The surface this antibody Fv covers belongs to a DUF2442 domain-containing protein from Parabacteroides goldsteinii. It is a mixed patch of strand and loop, with acidic side chains, an arginine, aromatic rings and small residues close together. The structures and the effects described here were all computed, the effects by scoring the predicted binding interface; nothing was measured.

Target sequence: MILLVTSAEYLGKYSLLCTFNNGEKRKVDLTPLLEYPAYKELADEKEFIRYGVDGTVFWANGADIAPEYLLEHGVEC

Starting design, numbered sequentially along each chain: VH: QVQLQQSGPGLVKPSQTLSLTCTVAGGSISEDGLGWSWIRQPAGKGLEWIGRIYYDGYTSYNPSLKSRVTISVDTSKNQFSLRLSSVTAEDTAVYYCARTPRRYSPSLKGFYVWGKGTTVTVSS VL: AIRMTQSPSSLSASVGDRVTITCQASQDVVDFLNWYQQKPGKAPKLLIYVADELQTGVPSRFSGSGFGTDFTFTISSLQPEDIATYYCQQGRQRPLTFGQGTKLEIK

Structure prediction before any mutation:
């Protein structure tokens, strides 16, 4: 089964509440990723909120995140 | 410059599979970051996104149709195709192919290239 | 799925009038909101993307605004060639969804 993100809610402070197609939910703090080149522009919160969900979370600047990362590094809630 | 040329039969019998093809002219279907969509419009009604395929083969379908829909790409022919199985009269519509917005670009342009549409009637 | 509701469903206006159409999303779509014009018998044509950016070649009398759930499309001075049905469309999450359309007629 291919793991997919079905929804993502912004919780503030660069954290997303992600729901997956396997029924799981995770609160994911994405701050650690902001120092990497692909995510660096998202440190501007106005850019961080410009995201959508299409199988995973994607941003207007072209960045996205593997669903597996979000599941593995998120906190169960 | 880029044009989408639609082909396929306009009349389909109930329970059969609707099959349409869209050929990309003046550009490459393999261009990185682009997606290729199918959209339909029943007579007197609004637009319904059916699904899309990206250059890497990833597909995304409207959940209302996903059990019956397959979108595929043939890069050697610069074409992408729609198959919709088990059709009924409710599938009667004008079917459009369109270039999907680049989801990775902050300057996304929406569906800015459309085919001319194919009127498909599902009738016995 | 995110439901897109346009108002009004139809309207009639005179050449030179300012025309305003609204689009409301059932959930936050940020600014991933596009506007299309569809003339009878033709495919839709993109006018505005990401809420307020004018597509190349589109006359400046067309404009858009909004963020989140409430969006507005405006024609500053209606022209005879603007007879069409107008649709909004969200691109924030799948399934990509369209408003029901607004039919614009000229008196």
């Amino acid at each position: 089964m291919i793991l997919l993100v079905t929804s993502a809610e912004y919780l503030g402070k660069y954290s997303l509440l992600c729901t997956f197609n396997n029924g799981e939910k995770r609160k994911v703090d994405l701050t650690p990723l902001l120092e990497y080149p692909a995510y660096k522009e998202l440190a501007d919160e106005k850019e961080f909120i410009r995201y959508g969900v299409d199988g995973t979370v994607f941003w207007a600047n072209g960045a996205d995140i593997a669903p597996e990362y979000l599941l593995e590094h998120g906190v169960e809630c | 410059q880029v044009q989408l040329q639609q082909s396929g039969p306009g009349l389909v019998k109930p329970s059969q599979t609707l099959s349409l093809t869209c050929t990309v002219a003046g550009g490459s279907i393999s261009e990185d970051g682009l997606g290729w969509s199918w959209i339909r419009q029943p007579a007197g009604k609004g637009l319904e996104w059916i699904g899309r395929i990206y250059y890497d083969g990833y597909t995304s379908y409207n959940p209302s149709l996903k059990s019956r829909v397959t979108i595929s790409v043939d890069t050697s022919k610069n074409q992408f195709s729609l198959r919709l199985s088990s059709v009924t009269a409710e599938d009667t519509a004008v079917y459009y192919c369109a270039r999907t917005p680049r989801r990775y670009s902050p300057s996304l342009k929406g569906f800015y290239v459309w085919g001319k549409g194919t009127t498909v009637t599902v009738s016995s | 799925a995110i439901r897109m509701t346009q108002s009004p469903s139809s309207l009639s206006a005179s050449v030179g009038d300012r025309v305003t159409i609204t689009c409301q999303a059932s959930q936050d779509v940020v600014d991933f909101l596009n506007w299309y014009q569809q003339k009878p018998g033709k495919a839709p044509k993109l006018l505005i993307y990401v809420a307020d950016e004018l597509q190349t070649g589109v006359p400046s009398r067309f404009s858009g605004s909004g963020f989140g759930t409430d969006f507005t499309f405006t024609i500053s001075s209606l022209q005879p060639e603007d007879i069409a049905t107008y649709y909004c469309q969200q691109g924030r999450q799948r399934p990509l969804t369209f408003g029901q359309g607004t039919k614009l007629e000229i008196k």

In the starting model, both chains reached the patch. VH Arg52, in CDR-H2, formed a salt bridge with target Asp54, and VH Tyr104, in CDR-H3, lay against target Gly62 and Asp64. On the VL side, Asp31 paired with target Arg50, while Phe32 covered a stretch from target Arg50 to Ala60. In CDR-L3, VL Arg92 and Arg94 both made backbone hydrogen bonds with target Val53, and Arg94 also formed a salt bridge with Asp54.

Each mutant below was compared with the working design, the best found up to that point.

### Mutant 1: VL Arg92→Thr

This swap put a short, uncharged side chain in the middle of CDR-L3. It was predicted to be very harmful, and the working design stayed as it was. VL Arg92 had rested against target Tyr51, with its side chain hydrogen-bonded to that residue's backbone. The mutant could not be placed reliably, so its contacts cannot be read. Threonine is probably too short to replace arginine's reach.

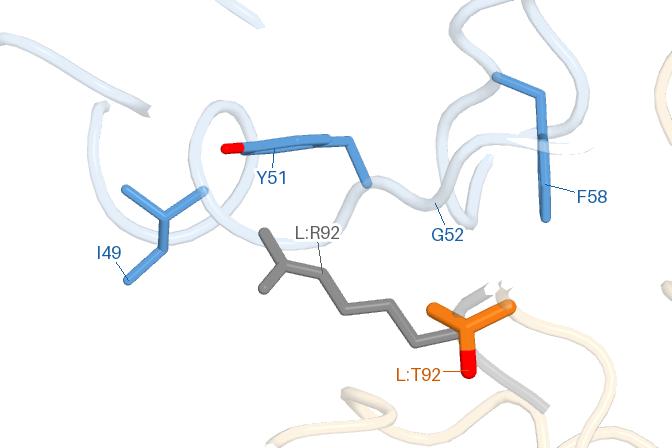
VL Arg92→Thr, with the old side chain in gray, the new one in orange and target Ile49, Tyr51, Gly52 and Phe58 in blue. These views use one predicted model apiece and draw its polar contacts as dashes; only those that persist from model to model count as bonds in the text.

### Mutant 2: VH Tyr104→Lys

Here a CDR-H3 aromatic gave way to a flexible, positively charged side chain. The swap was predicted to be very helpful, and it was carried into the working design. VH Tyr104 had lain against target Gly62 and Asp64; Lys104 touched both only lightly. The likely benefit is charge, since lysine is positive and Asp64 negative. Elsewhere, VL Phe67, a framework residue, came to rest on target Ile49.

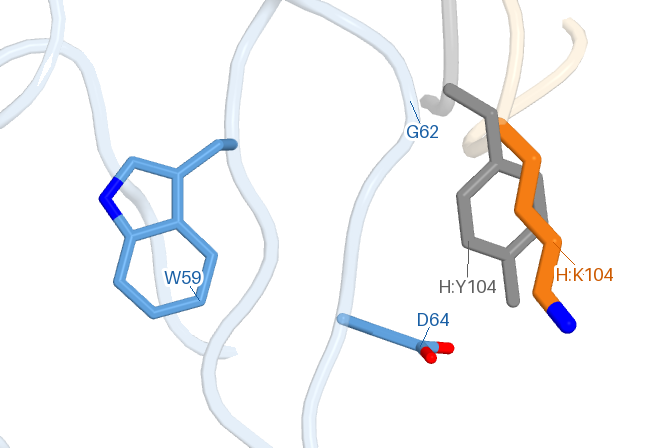
VH Tyr104→Lys beside target Trp59, Gly62 and Asp64.

### Mutant 3: VL Gln93→Val

In CDR-L3, a polar side chain was exchanged for a smaller, greasy one. This was predicted to be harmful, so the swap was dropped. Position 93 itself changed little: glutamine and valine each made only slight contact with target Val53. Nearby, however, VL Arg92 lost a hydrogen bond to the side chain of target Tyr51, which may account for the setback. A new contact between VH Pro106 and target Asn61 did not make up for it.

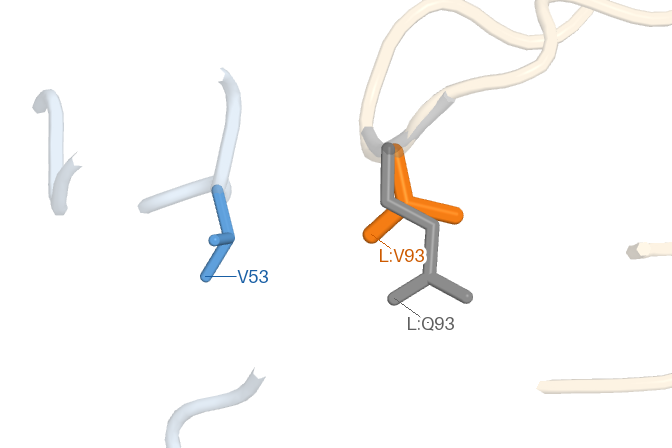
VL Gln93→Val beside target Val53.

### Mutant 4: VL Arg94→Lys

This swap kept the positive charge at the end of CDR-L3 but changed the group carrying it. It was predicted to be very harmful, and arginine was retained. The contacts do not explain why: Lys94 still lay against target Asp54 and still formed the salt bridge, and VH Leu108 even gained contact with target Ala60.

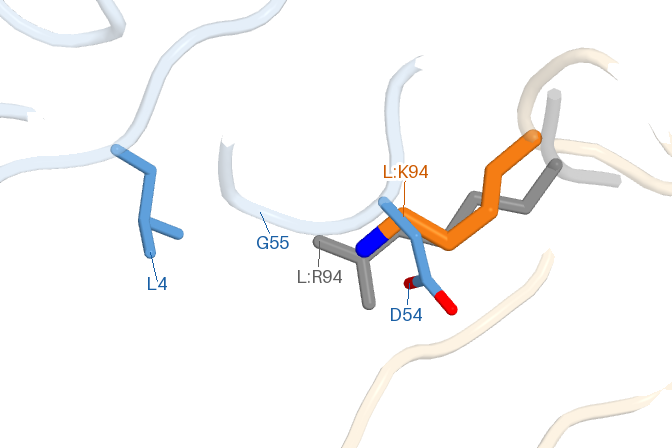
VL Arg94→Lys beside target Leu4, Asp54 and Gly55.

### Mutant 5: VH Lys109→Arg

Again one positive side chain replaced another, this time in CDR-H3. The swap was predicted to be harmless, and the working design was left unchanged. VH Lys109 had no steady contact with the target, whereas Arg109 lay against target Phe58. That extra contact apparently counted for little by itself.

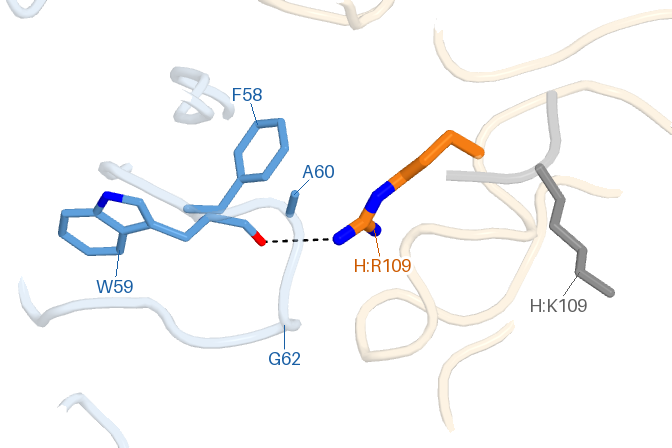
VH Lys109→Arg beside target Phe58, Trp59, Ala60 and Gly62.

### Mutant 6: VH Tyr58→Arg, VL Val30→Lys and VL Asp31→Asn

Three swaps were made together, one in CDR-H2 and two in CDR-L1. The combination was predicted to be very harmful and was not kept. Before it, VH Tyr58 brushed target Leu4, VL Val30 lightly touched target Ile49, Arg50 and Tyr51, and VL Asp31 held its salt bridge with Arg50. Afterwards no dependable arrangement was predicted. Adding a positive charge and removing a negative one near Arg50 is a plausible cause, but the share of each swap cannot be separated here.

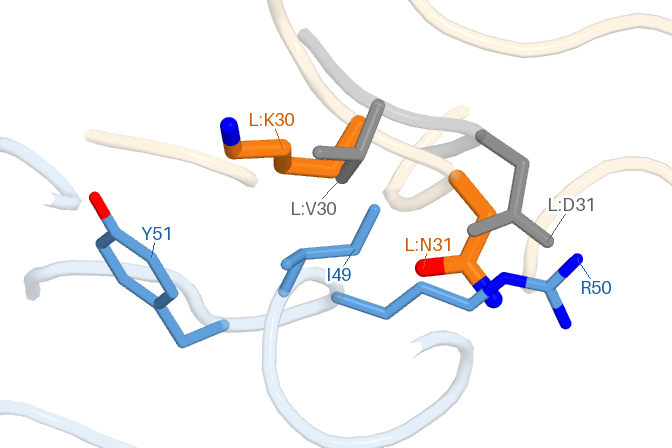
VL Val30→Lys and Asp31→Asn beside target Ile49, Arg50 and Tyr51.

### Mutant 7: VH Gly110→Lys

A long, charged side chain replaced glycine in CDR-H3. The result was predicted to be harmless, and glycine stayed for the time being. Neither residue held a steady contact with the target. The neighbors did shift: VH Leu108 met target Ala60, and VH Lys109 formed a salt bridge with target Asp54. Why these gains brought no overall benefit is not clear from the contacts.

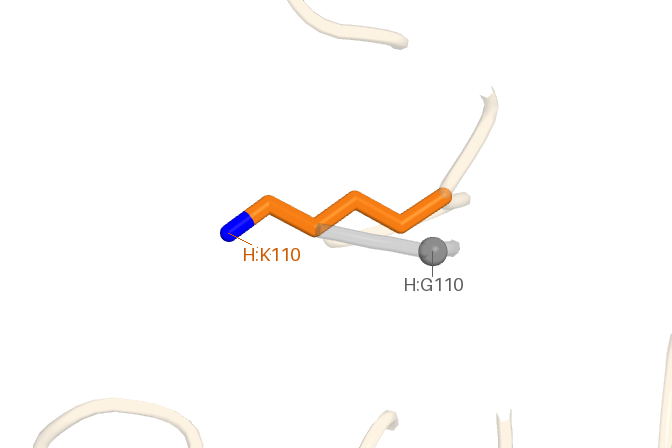
VH Gly110→Lys, with no target residue close enough to be drawn.

### Mutant 8: VH Leu34→Tyr, Lys109→Arg and Gly110→Lys

This mutant joined the two previous CDR-H3 swaps to a new one in CDR-H1. The set was predicted to be helpful, and all three swaps entered the working design. VH Arg109 now lay against target Asp54 and Phe58 and formed a salt bridge with Asp54, a natural pairing of opposite charges. Tyr34 and Lys110 had no steady target contact. The two CDR-H3 swaps had each seemed harmless alone, and Leu34→Tyr was not tested separately, so the gain belongs to the set.

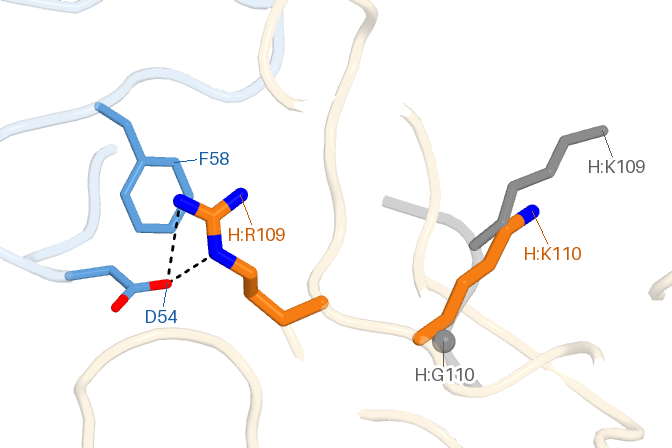
VH Lys109→Arg and Gly110→Lys beside target Asp54 and Phe58, with the old binder laid onto the new pose.

### Mutant 9: VH Ser107→Lys

In CDR-H3, a small polar side chain became a long, charged one. The swap was predicted to be harmful, and serine remained. VH Ser107 had grazed target Phe58 and Ala60, while Lys107 held no steady contact with the target. Lysine's greater bulk may suit this spot poorly.

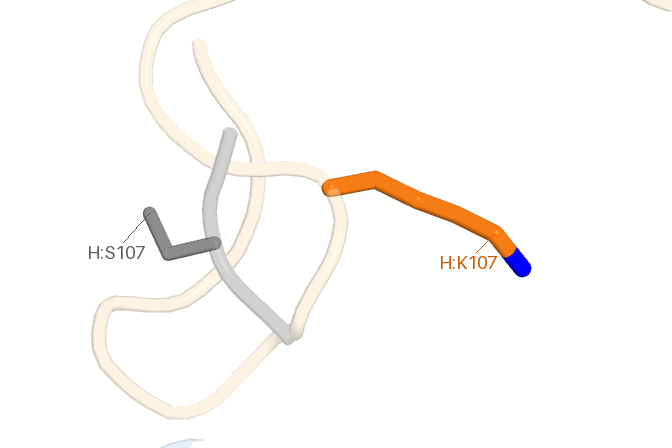
VH Ser107→Lys, with the old binder laid onto the new pose and no target residue close enough to be drawn.

### Mutant 10: VL Arg92→Trp

Position 92 was tried again, now with a large aromatic side chain. This too was predicted to be very harmful, and Arg92 was kept. In the working design, its side chain hydrogen-bonded to both the backbone and the side chain of target Tyr51 and also lay against Gly52. With tryptophan, the binder had no trustworthy placement. Neither threonine nor tryptophan has arginine's long, charged side chain, which can form several hydrogen bonds, and that may be what both lacked.

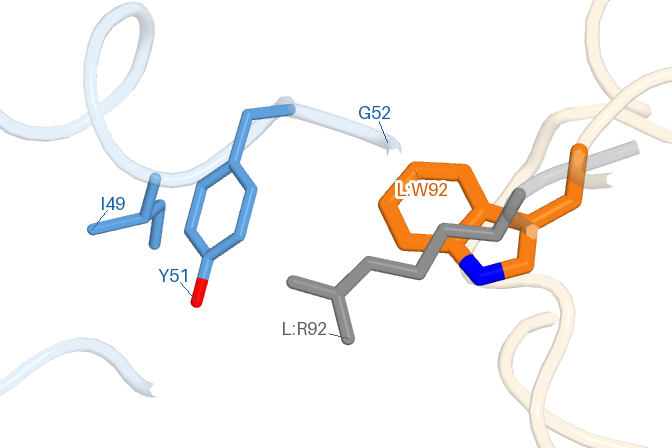
VL Arg92→Trp beside target Ile49, Tyr51 and Gly52.

### Mutant 11: VH Arg52→Glu, VL Asp31→Thr and VL Phe32→Met

One swap reversed a charge in CDR-H2, and two altered CDR-L1. Together they were predicted to be very harmful, and none was adopted. VH Arg52 had bridged to target Asp54, VL Asp31 to target Arg50, and VL Phe32 had covered target Arg50, Tyr51, Phe58 and Ala60. The mutant's pose was too uncertain to interpret. Glutamate would be expected to repel Asp54, but the damage cannot be divided among the three.

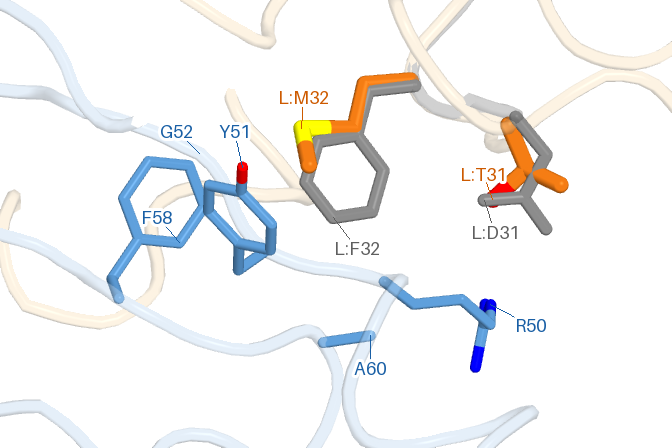
VL Phe32→Met and Asp31→Thr beside target Arg50, Tyr51, Gly52, Phe58 and Ala60, with the variant laid onto the earlier design's pose.

### Mutant 12: VL Leu96→Trp

Near the end of CDR-L3, a medium-sized greasy side chain was replaced by a large aromatic one. The swap was predicted to be helpful and joined the working design. VL Leu96 had no steady contact with the target, but Trp96 lay against target Asp54. Its larger size probably let it reach a surface that leucine did not.

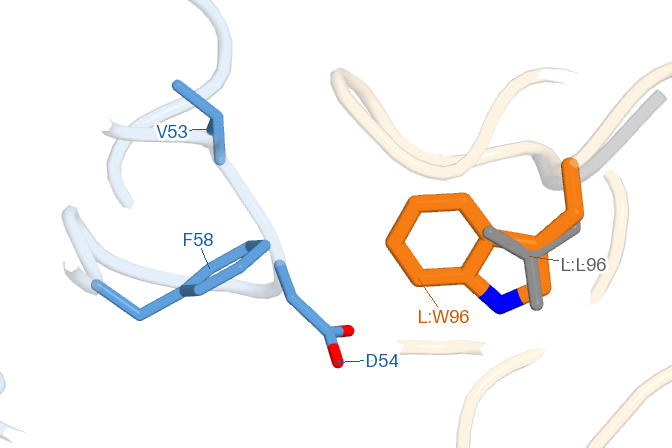
VL Leu96→Trp beside target Val53, Asp54 and Phe58.

### Mutant 13: VL Asp31→Phe

This swap tested CDR-L1 position 31 alone, replacing a negative charge with an aromatic ring. It was predicted to be very harmful, and aspartate stayed. VL Asp31 had formed a salt bridge with target Arg50; with phenylalanine, the model gave no reliable placement. Losing the charge that matched Arg50 is the likely reason.

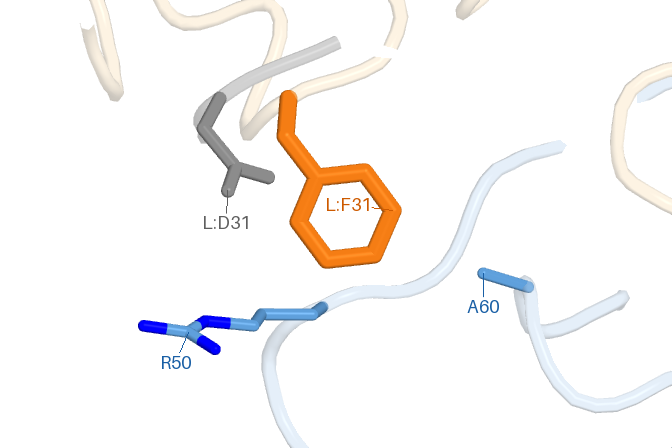
VL Asp31→Phe beside target Arg50 and Ala60.

### Mutant 14: VH Tyr58→Leu

In CDR-H2, an aromatic side chain gave way to a smaller aliphatic one. The change was predicted to be harmless, and tyrosine was left in place. VH Tyr58 had only grazed target Leu4, and Leu58 had no steady contact at all. So slight a contact was probably worth little.

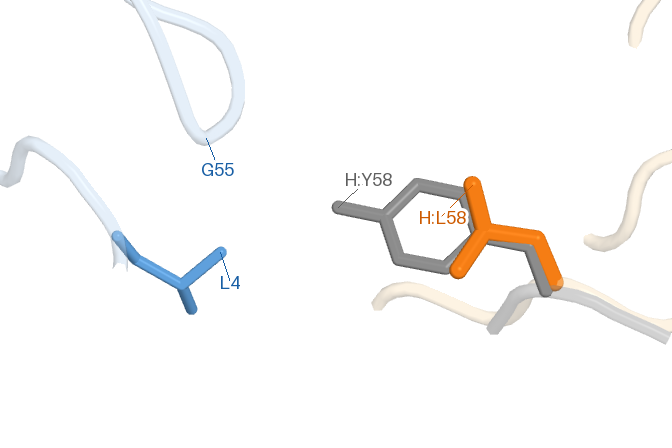
VH Tyr58→Leu beside target Leu4 and Gly55.

### Mutant 15: VH Ser105→Arg

A small CDR-H3 side chain was exchanged for a long, positive one. The swap was predicted to be harmless, so serine stayed. Yet the contacts multiplied: VH Arg105 formed a salt bridge with target Glu41, and its side chain hydrogen-bonded to the backbone of target Asn61. VH Ser107 also gained a backbone hydrogen bond with target Ala60. The contacts alone do not show why this gave no advantage.

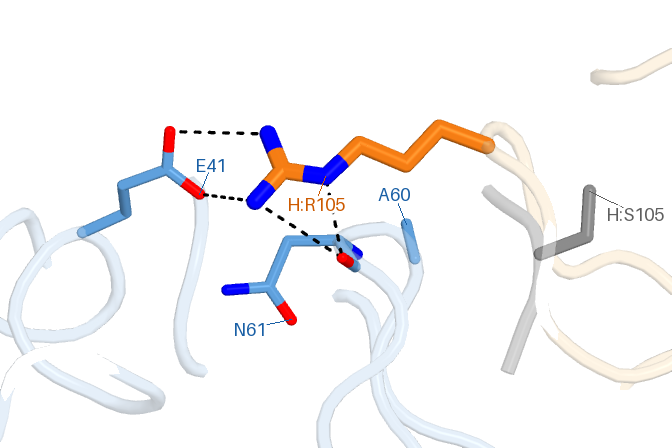
VH Ser105→Arg beside target Glu41, Ala60 and Asn61.

### Mutant 16: VH Arg52→Leu

Here CDR-H2 position 52 was changed by itself, from a charged side chain to a greasy one. The prediction was very harmful, and arginine was retained. VH Arg52 had held a salt bridge with target Asp54, while Leu52 made no steady contact. Leucine has no charge with which to answer the aspartate.

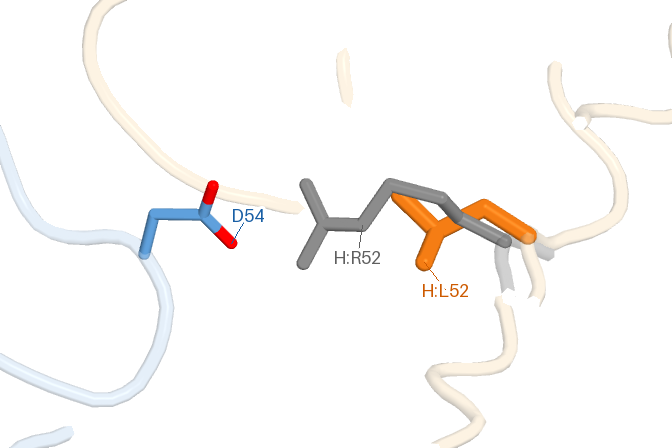
VH Arg52→Leu beside target Asp54.

### Mutant 17: VH Ser105→Gln

Position 105 was revisited with a longer side chain that was polar but uncharged. This was predicted to be harmless, and the working design did not change. VH Ser105 had no steady target contact, and Gln105 merely brushed target Gly62. Like the arginine tried earlier, it suggests a tolerant position.

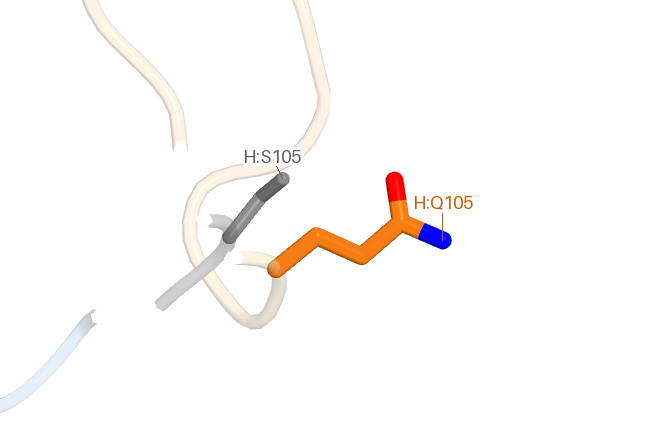
VH Ser105→Gln, with no target residue close enough to be drawn.

### Mutant 18: VH Lys104→Tyr

This swap returned CDR-H3 position 104 to its original tyrosine, within the improved background. It was predicted to be very harmful, and lysine stayed. VH Lys104 had formed a salt bridge with target Asp64, whereas Tyr104 only lay against it. VL Arg92 gained contact with target Gly52, but that did not compensate. The result again suggests that a positive charge suits this spot.

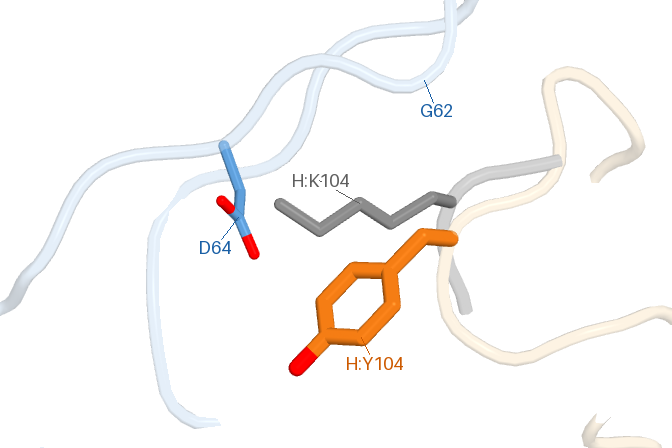
VH Lys104→Tyr beside target Gly62 and Asp64.

### The final design

The best design overall was the working design that followed VL Leu96→Trp. It also carried VH Leu34→Tyr, Tyr104→Lys, Lys109→Arg and Gly110→Lys, and it was predicted to be far better than the start.

Final design: VH: QVQLQQSGPGLVKPSQTLSLTCTVAGGSISEDGYGWSWIRQPAGKGLEWIGRIYYDGYTSYNPSLKSRVTISVDTSKNQFSLRLSSVTAEDTAVYYCARTPRRKSPSLRKFYVWGKGTTVTVSS VL: AIRMTQSPSSLSASVGDRVTITCQASQDVVDFLNWYQQKPGKAPKLLIYVADELQTGVPSRFSGSGFGTDFTFTISSLQPEDIATYYCQQGRQRPWTFGQGTKLEIK

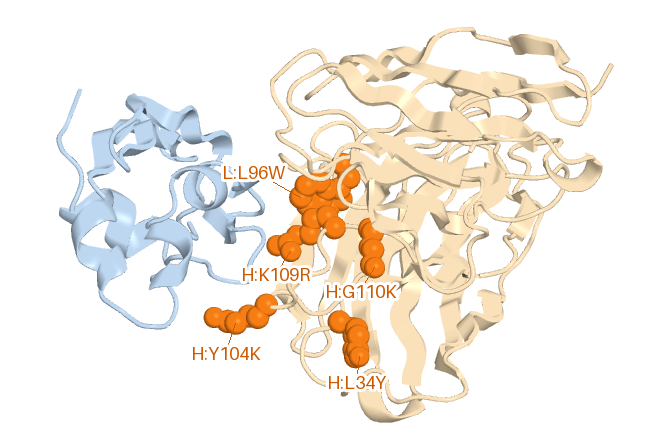
The whole final complex, with the target in pale blue, the binder in pale orange and the side chains that differ from the start as orange spheres.

### What this target wants from a binder

The predictions favor matching the target's charges. Target Asp54 and Asp64 call for positive side chains: VH Arg52 and Lys104 each did far better than the uncharged alternatives tested alone. VH Arg109 also bridges to Asp54, though its benefit appeared only alongside two other swaps. Target Arg50 calls for a negative partner, and VL Asp31 fills that role.

In CDR-L3, the predictions favor arginine at VL 92, where its side chain hydrogen-bonds to target Tyr51; a small polar residue and a large aromatic one both failed. They also favor arginine at VL 94, although lysine kept the same contacts and the reason remains open. Glutamine is preferred to valine at VL 93, and a broad aromatic at VL 96 adds contact with Asp54. VL Phe32 covers target Arg50 and Tyr51, but its replacement was tested only in a failed combination.

What to avoid, by these predictions, is removing the charge at VH 52, VH 104 or VL 31, or placing lysine at VH 107. VH 105 appears tolerant, as does VH 58 toward leucine, so neither is a likely source of large gains. New contacts alone are a poor guide: several mutants gained them without improving.